# Fitting a minibinder to a putative pterin-4-alpha-carbinolamine dehydratase

The surface covered by the binder consisted mainly of one face of a helix, the loop leading into it, and parts of a neighboring loop and the C-terminal helix. It belonged to a putative pterin-4-alpha-carbinolamine dehydratase from Chloroflexota. The binder was a 77-residue miniprotein with three helices.

Target sequence: MPAELVKLADEEVQAHLKRLPHWEIDNGMLQRRFTLPSFPSTMFFACAVAHVAEVGQHHPDLNISYNNIAVRFVTHTAGGITVKDFEMAQKVDELWNTFD

Starting binder sequence: MSYLERLQQRALKVANRYKKEIKRLLKMPRSKKVEKKFYKIFGKIFKQVRKIIANASPKTKVKVIKYLGDKFKHLNQ

Predicted starting complex, target first:
């Protein structure tokens, strides 16, 4: 099994979270919520996240409500959060920094 | 015109092909069906833009994507 797809212990998860201060653990998933200034920008950002996930071959749950997007990562095959979830979260942050 | 500006203008040209359809969808009541249609349109835009920026640096790719996002930021103002 690739090291990036191995379930992390809680201590390892907390260590990775230090580098991603806007992300949290919610219901066993790595999550961040984003607010966009308009509906079109919200949908554009959602699609941009989907394409980042396509490139990384690791897809989040996306929940869209009004101009808010919750992006949630977990590795179902590992039964928990892995390094791959954190790598994808970092890529979403890099994308978001262009939308701010 | 700089390399970045050329990529931005090519990406904008792709997005503009869908401008009328995007504006039409914005006039419809918001629903999951409308959201799926937006997702499909932006998916087509992203597929074409990825080809345009395929050989660009990661920073340049991000700047082109930001440029497009900014263009959509104010569509319903």

All structures and outcomes here were computed rather than measured, with each substitution judged by its effect on the predicted interface. Each design was built on the template, meaning the best sequence up to that point, and compared with it.

## The middle of the target helix

The first design carried p.Phe46Tyr in binder helix 2, where the phenylalanine had rested against target Phe44, Cys47, Ala48 and His51. Predicted affinity was essentially unchanged, and the template was kept. Tyrosine retained only target Cys47, but binder Ile45 now met target Phe44 and binder Lys61 met target His51, which may have offset the loss.

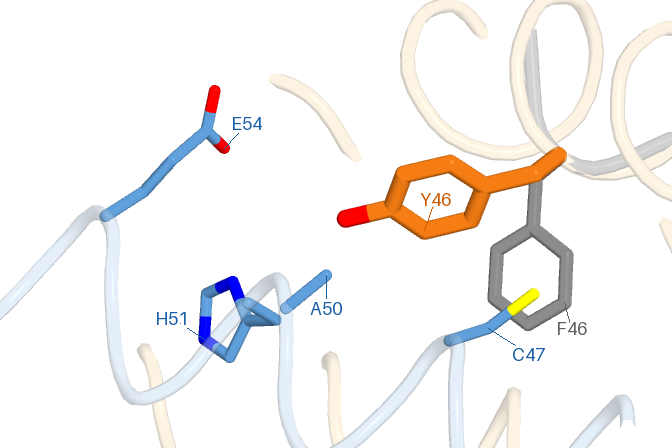
The p.Phe46Tyr site, with the old binder laid onto the new pose, shows the old side chain in gray, the new one in orange, and target Cys47, Ala50, His51 and Glu54 in blue. These views use one predicted model apiece and draw its polar contacts as dashes; the text follows the consensus of the predictions, so the two can differ.

In p.Tyr39Phe, a hydroxyl was removed from a binder ring that had touched target Cys47. The change was predicted to be harmless but no improvement, and it was not carried forward. The phenylalanine lay against target Met43 and Ala46, apparently trading one nonpolar contact for others of similar worth.

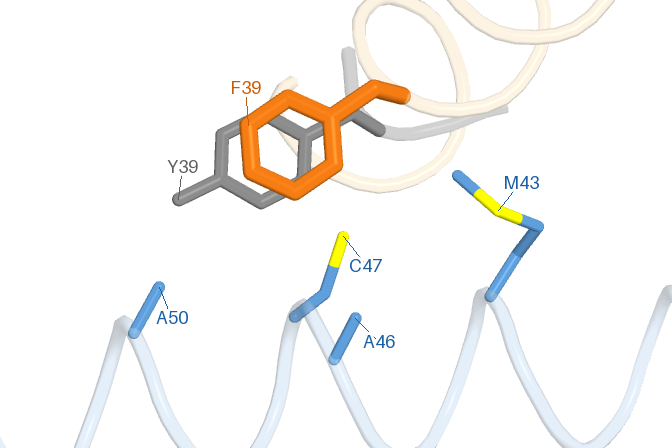
The p.Tyr39Phe site is shown with target Met43, Ala46, Cys47 and Ala50.

## The binder's C-terminal region

Binder Asn76, a loop residue that only grazed target Ser38, was replaced in p.Asn76Leu. Predicted affinity fell. The complex could not be modelled with confidence, so no contacts were available to explain why.

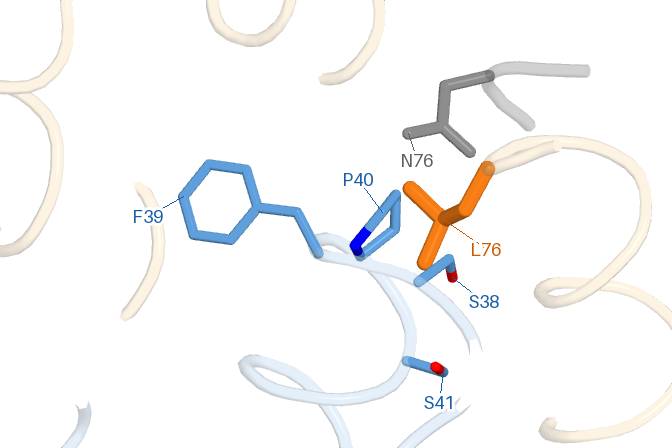
The p.Asn76Leu design is laid onto the template's pose near target Ser38, Phe39, Pro40 and Ser41.

The substitution p.Leu68Arg changed a leucine in binder helix 3 that had leaned on target Phe44. It was computed to be unfavorable. No reliable placement of the binder emerged, although burying a charge where leucine had sat was a plausible cost.

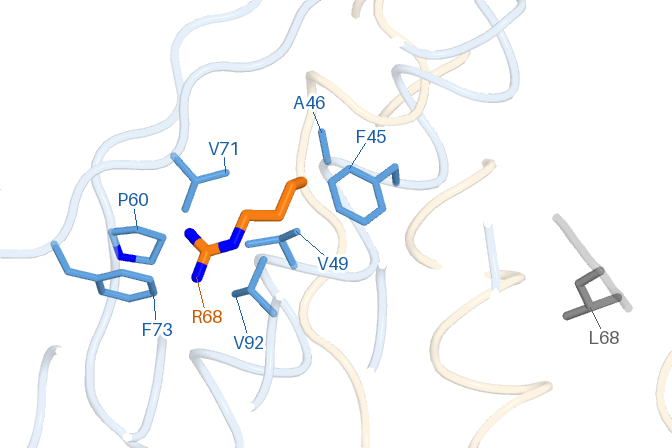
The p.Leu68Arg design is laid onto the template's pose, with target Phe45, Ala46, Val49 and Phe73 among the residues drawn.

## The aromatic pair at target Phe39 and Tyr66

With p.Glu35Met, binder helix 2 exchanged a glutamate that had lain against target Phe39 and Met43. Predicted affinity rose sharply, and this design became the template. Methionine touched target Phe39 and Tyr66, while binder Tyr39, Lys61 and Ile65 gained contacts with target Phe39, His51 and Cys47, respectively. A flexible, uncharged side chain probably suited the aromatic rings better than a carboxylate did, and the distant gains suggested that the whole binder had settled differently.

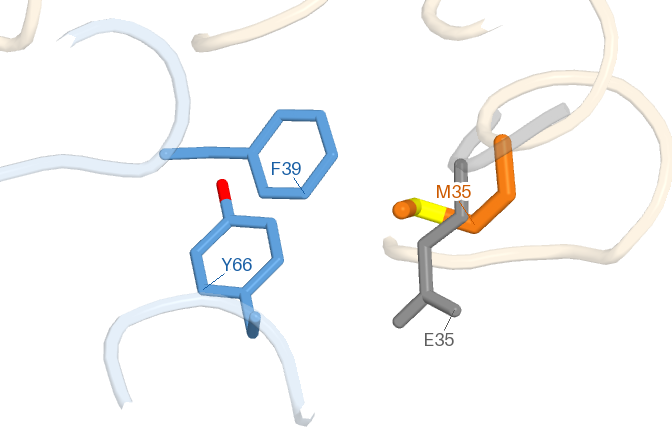
The p.Glu35Met site is shown with target Phe39 and Tyr66, the old binder laid onto the new pose.

## Around target Phe44 and Cys47

In the new template, binder Phe46 contacted target Met43, Phe44 and Cys47, and p.Phe46Trp enlarged its ring. This was predicted to be very harmful. Tryptophan held on to target Cys47 alone, and binder Met35, Tyr39 and Ile65 lost target Tyr66, Phe39 and His51, respectively. The indole probably fitted poorly enough to disturb packing well beyond its own site.

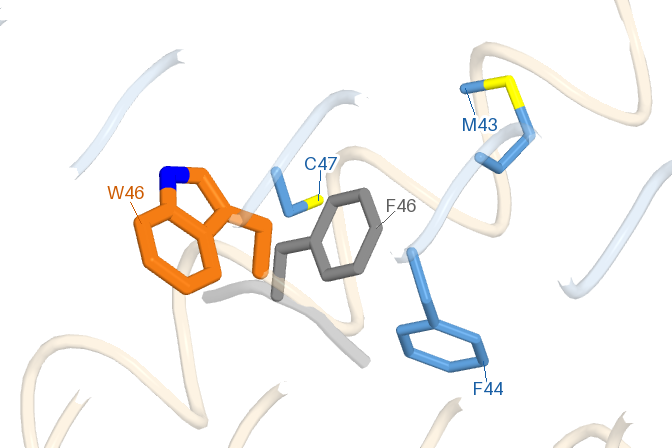
The p.Phe46Trp site is shown with target Met43, Phe44 and Cys47.

Next, p.Phe46Tyr was applied to this template, starting from those same contacts. Predicted affinity decreased steeply. Tyrosine again kept only target Cys47, while binder Tyr39, Pro58 and Ile65 parted from target Phe39, Val55 and His51, respectively. The pose adopted with binder Met35 seemingly had less room for the hydroxyl, so a substitution that was neutral in one background became costly in another.

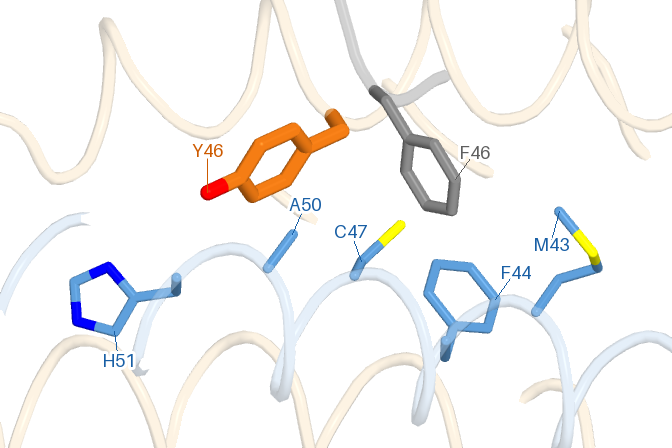
The p.Phe46Tyr site is shown with target Met43, Phe44, Cys47, Ala50 and His51.

The design with p.Phe46Met put a flexible chain in place of the ring that spanned target Met43, Phe44 and Cys47. It was expected to hurt, though less than the two aromatic replacements. Methionine also reached only target Cys47, and binder Ile65 lost target His51. Flexibility may have limited the disruption without reproducing phenylalanine's flat contact surface.

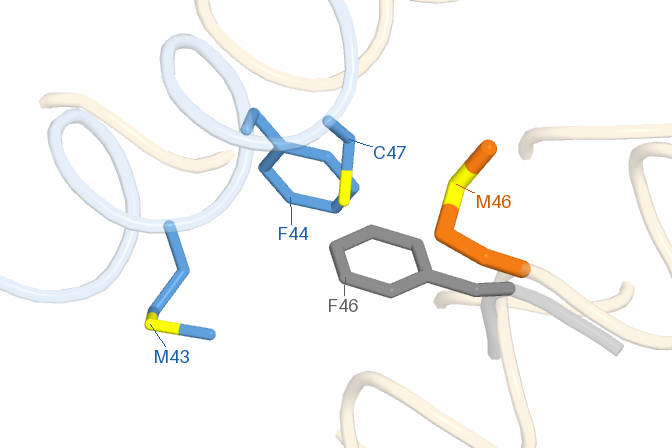
The p.Phe46Met site is shown with target Met43, Phe44 and Cys47.

Next door, p.Ile45Tyr replaced a binder isoleucine that sat against target Phe44. The result was computed to be strongly unfavorable. The binder's position was too uncertain to read contacts from, leaving crowding by the larger ring as only a guess.

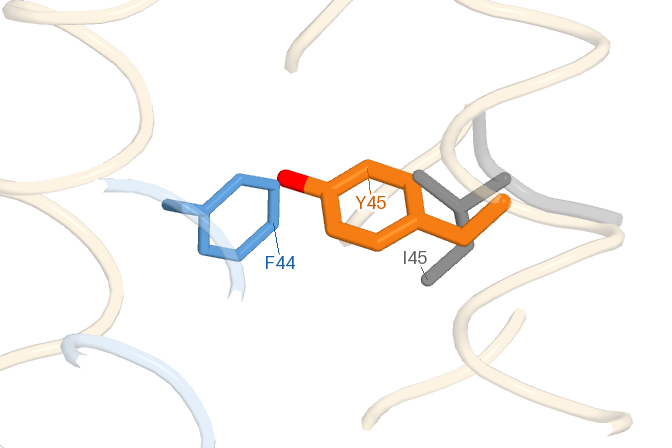
The p.Ile45Tyr design is laid onto the template's pose beside target Phe44.

## From one end of the target helix to the other

In binder helix 3, p.Val62Arg altered a valine that lightly brushed target His51, Val52 and Leu95. Predicted affinity fell a long way. Arginine lay against target Leu95, and the backbone of binder Gly69 gained a hydrogen bond to target Ser41. However, binder Tyr39, Pro58 and Ile65 lost target Phe39, Val55 and His51, respectively. Making room for the long, charged side chain probably shifted the binder at a cost greater than the gains.

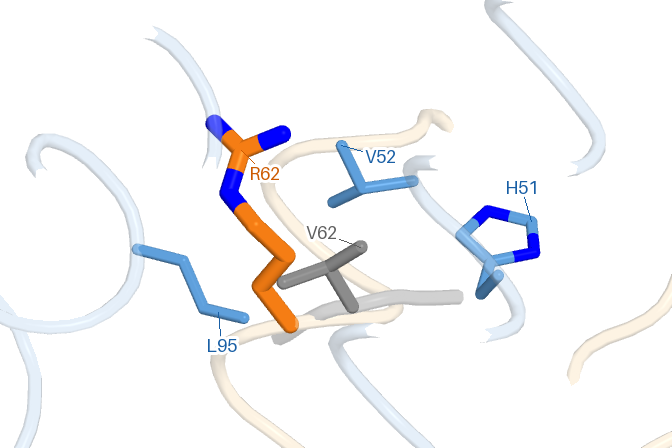
The p.Val62Arg site is shown with target His51, Val52 and Leu95.

In binder helix 2, p.Phe38Leu replaced a ring that touched target Phe39. Predicted affinity increased greatly, and the substitution joined the template. Leucine preserved the contact, and binder Leu26 now reached target Phe39 as well. The smaller side chain may have let its neighbors close in around the target ring.

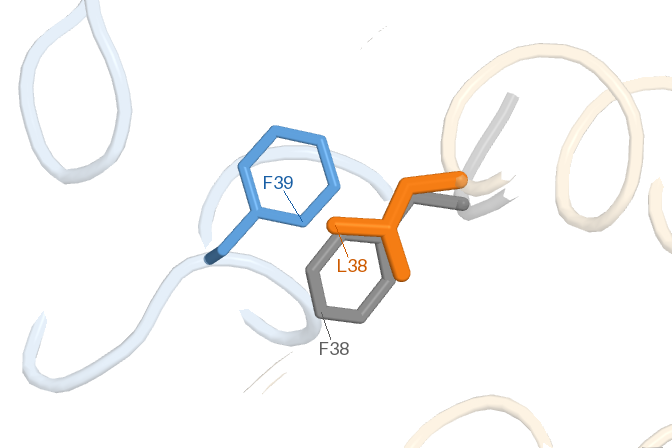
The p.Phe38Leu site is shown with target Phe39.

On this template, p.Phe46Tyr once more changed the binder ring lying across target Met43, Phe44 and Cys47. It was predicted to be harmful. As before, tyrosine kept only target Cys47, and a new hydrogen bond involving the backbone, between binder Pro58 and target His51, apparently did not repay the lost packing.

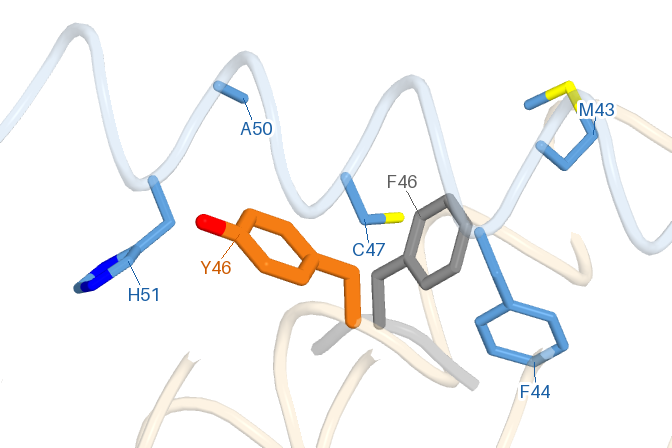
Target Met43, Phe44, Cys47, Ala50 and His51 are drawn around the p.Phe46Tyr site.

The substitution p.Asn76Asp placed a negative charge at a binder position in glancing contact with target Pro37 and Ser38. It was expected to help and was carried forward. Aspartate touched the same residues just as lightly, so contacts did not explain the gain. Taken with the leucine result, this suggested a preference for a small polar residue, perhaps with a charge that complemented the lysine-rich binder itself.

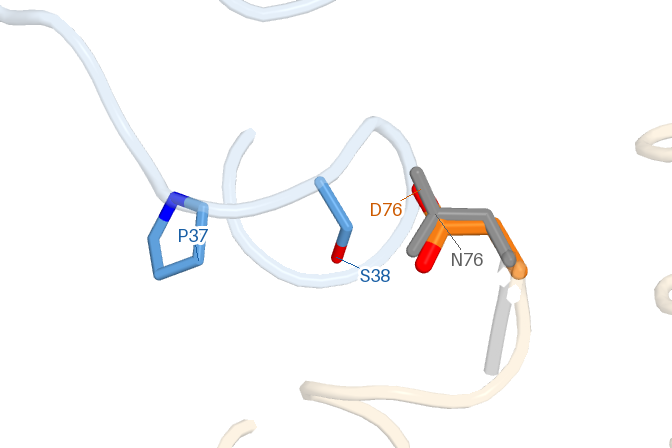
The p.Asn76Asp site is shown with target Pro37 and Ser38.

## Around target His51

Binder Ile65 lay among target Phe44, Cys47, Ala48 and His51, and p.Ile65Asn swapped it for an amide of similar size. Predicted affinity decreased markedly. No dependable model of the complex resulted, but a polar group would probably have shed water here without finding enough hydrogen-bond partners.

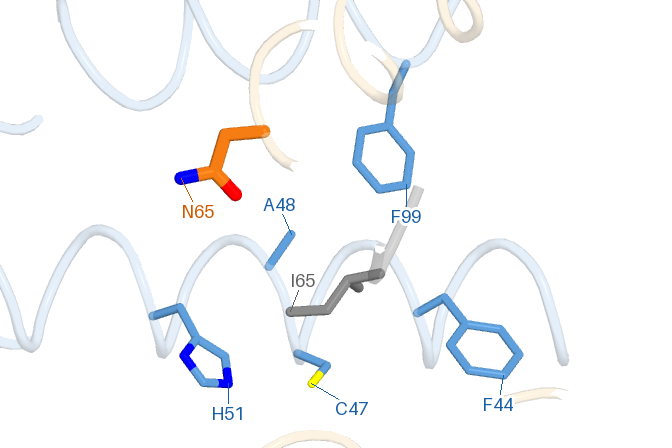
The p.Ile65Asn design is laid onto the template's pose with target Phe44, Cys47, Ala48, His51 and Phe99.

Near the start of binder helix 3, p.Pro58Leu replaced a proline that touched target Val55. This was computed to be favorable, and the design became the template. Leucine extended across target His51, Val52 and Val55, probably covering nonpolar surface beyond proline's reach.

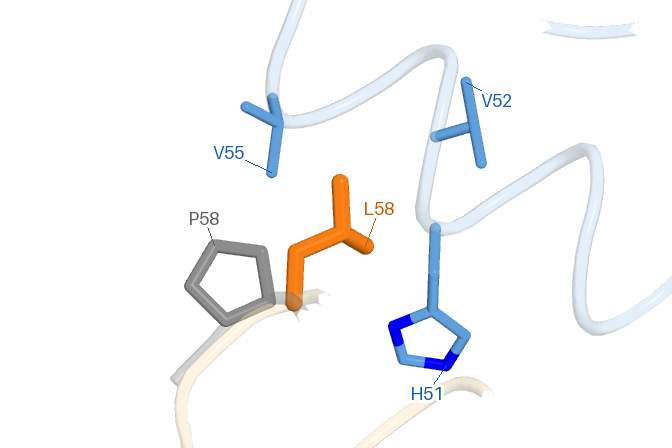
The p.Pro58Leu site is shown with target His51, Val52 and Val55.

## The first turns of the target helix

The design with p.Phe42Ile changed a binder ring nestled among target Phe39, Pro40, Met43 and Phe44. It was expected to hurt badly. Isoleucine kept target Phe39 and Met43 only, while binder Phe72 gained a contact with target Pro40 and a backbone hydrogen bond to target Ser38. The shorter, branched side chain apparently could not span the site as the ring had.

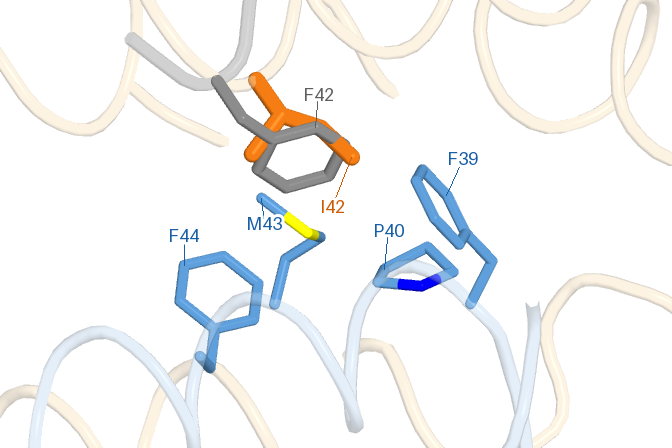
The p.Phe42Ile site is shown with target Phe39, Pro40, Met43 and Phe44.

## The interface as a whole

The best design carried p.Glu35Met + p.Phe38Leu + p.Pro58Leu + p.Asn76Asp. Its predicted affinity was far above that of the starting binder, and its interface was modelled with confidence.

Final binder sequence: MSYLERLQQRALKVANRYKKEIKRLLKMPRSKKVMKKLYKIFGKIFKQVRKIIANASLKTKVKVIKYLGDKFKHLDQ

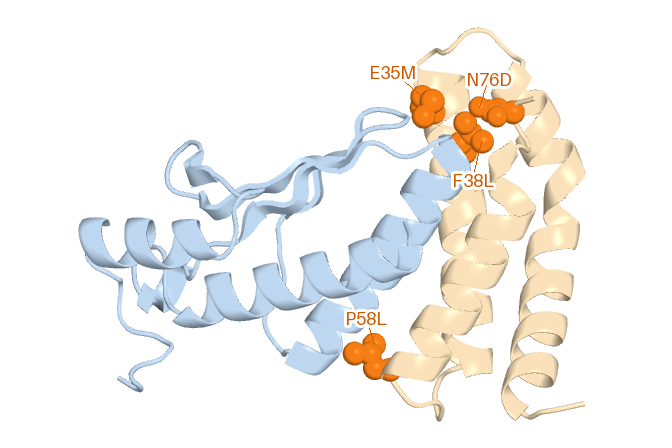
The final complex is shown with the target in pale blue, the binder in pale orange, and the side chains that differ from the start as orange spheres.

The predictions favored a continuous, closely fitted nonpolar face along the target helix. At its center, binder Phe42, Phe46 and Ile65 covered target Met43, Phe44 and Cys47, with binder Leu68 and Phe72 also gathered on target Phe44. Around target Phe39, the preferred binder residues were a flexible methionine at 35 and a compact leucine at 38, while position 39 accepted either tyrosine or phenylalanine in the starting background. At the other end, leucine at binder position 58 covered target His51, Val52 and Val55. At the rim, binder Lys73 kept its backbone hydrogen bond to target Ser38, and aspartate was favored at binder position 76.

The predictions argued against arginine at binder positions 62 and 68, asparagine at 65, tyrosine at 45 and leucine at 76. Hydrophobicity alone was not enough, since nonpolar replacements at binder positions 42 and 46 also lowered predicted affinity. At those two sites, the predictions favored the particular shape of phenylalanine.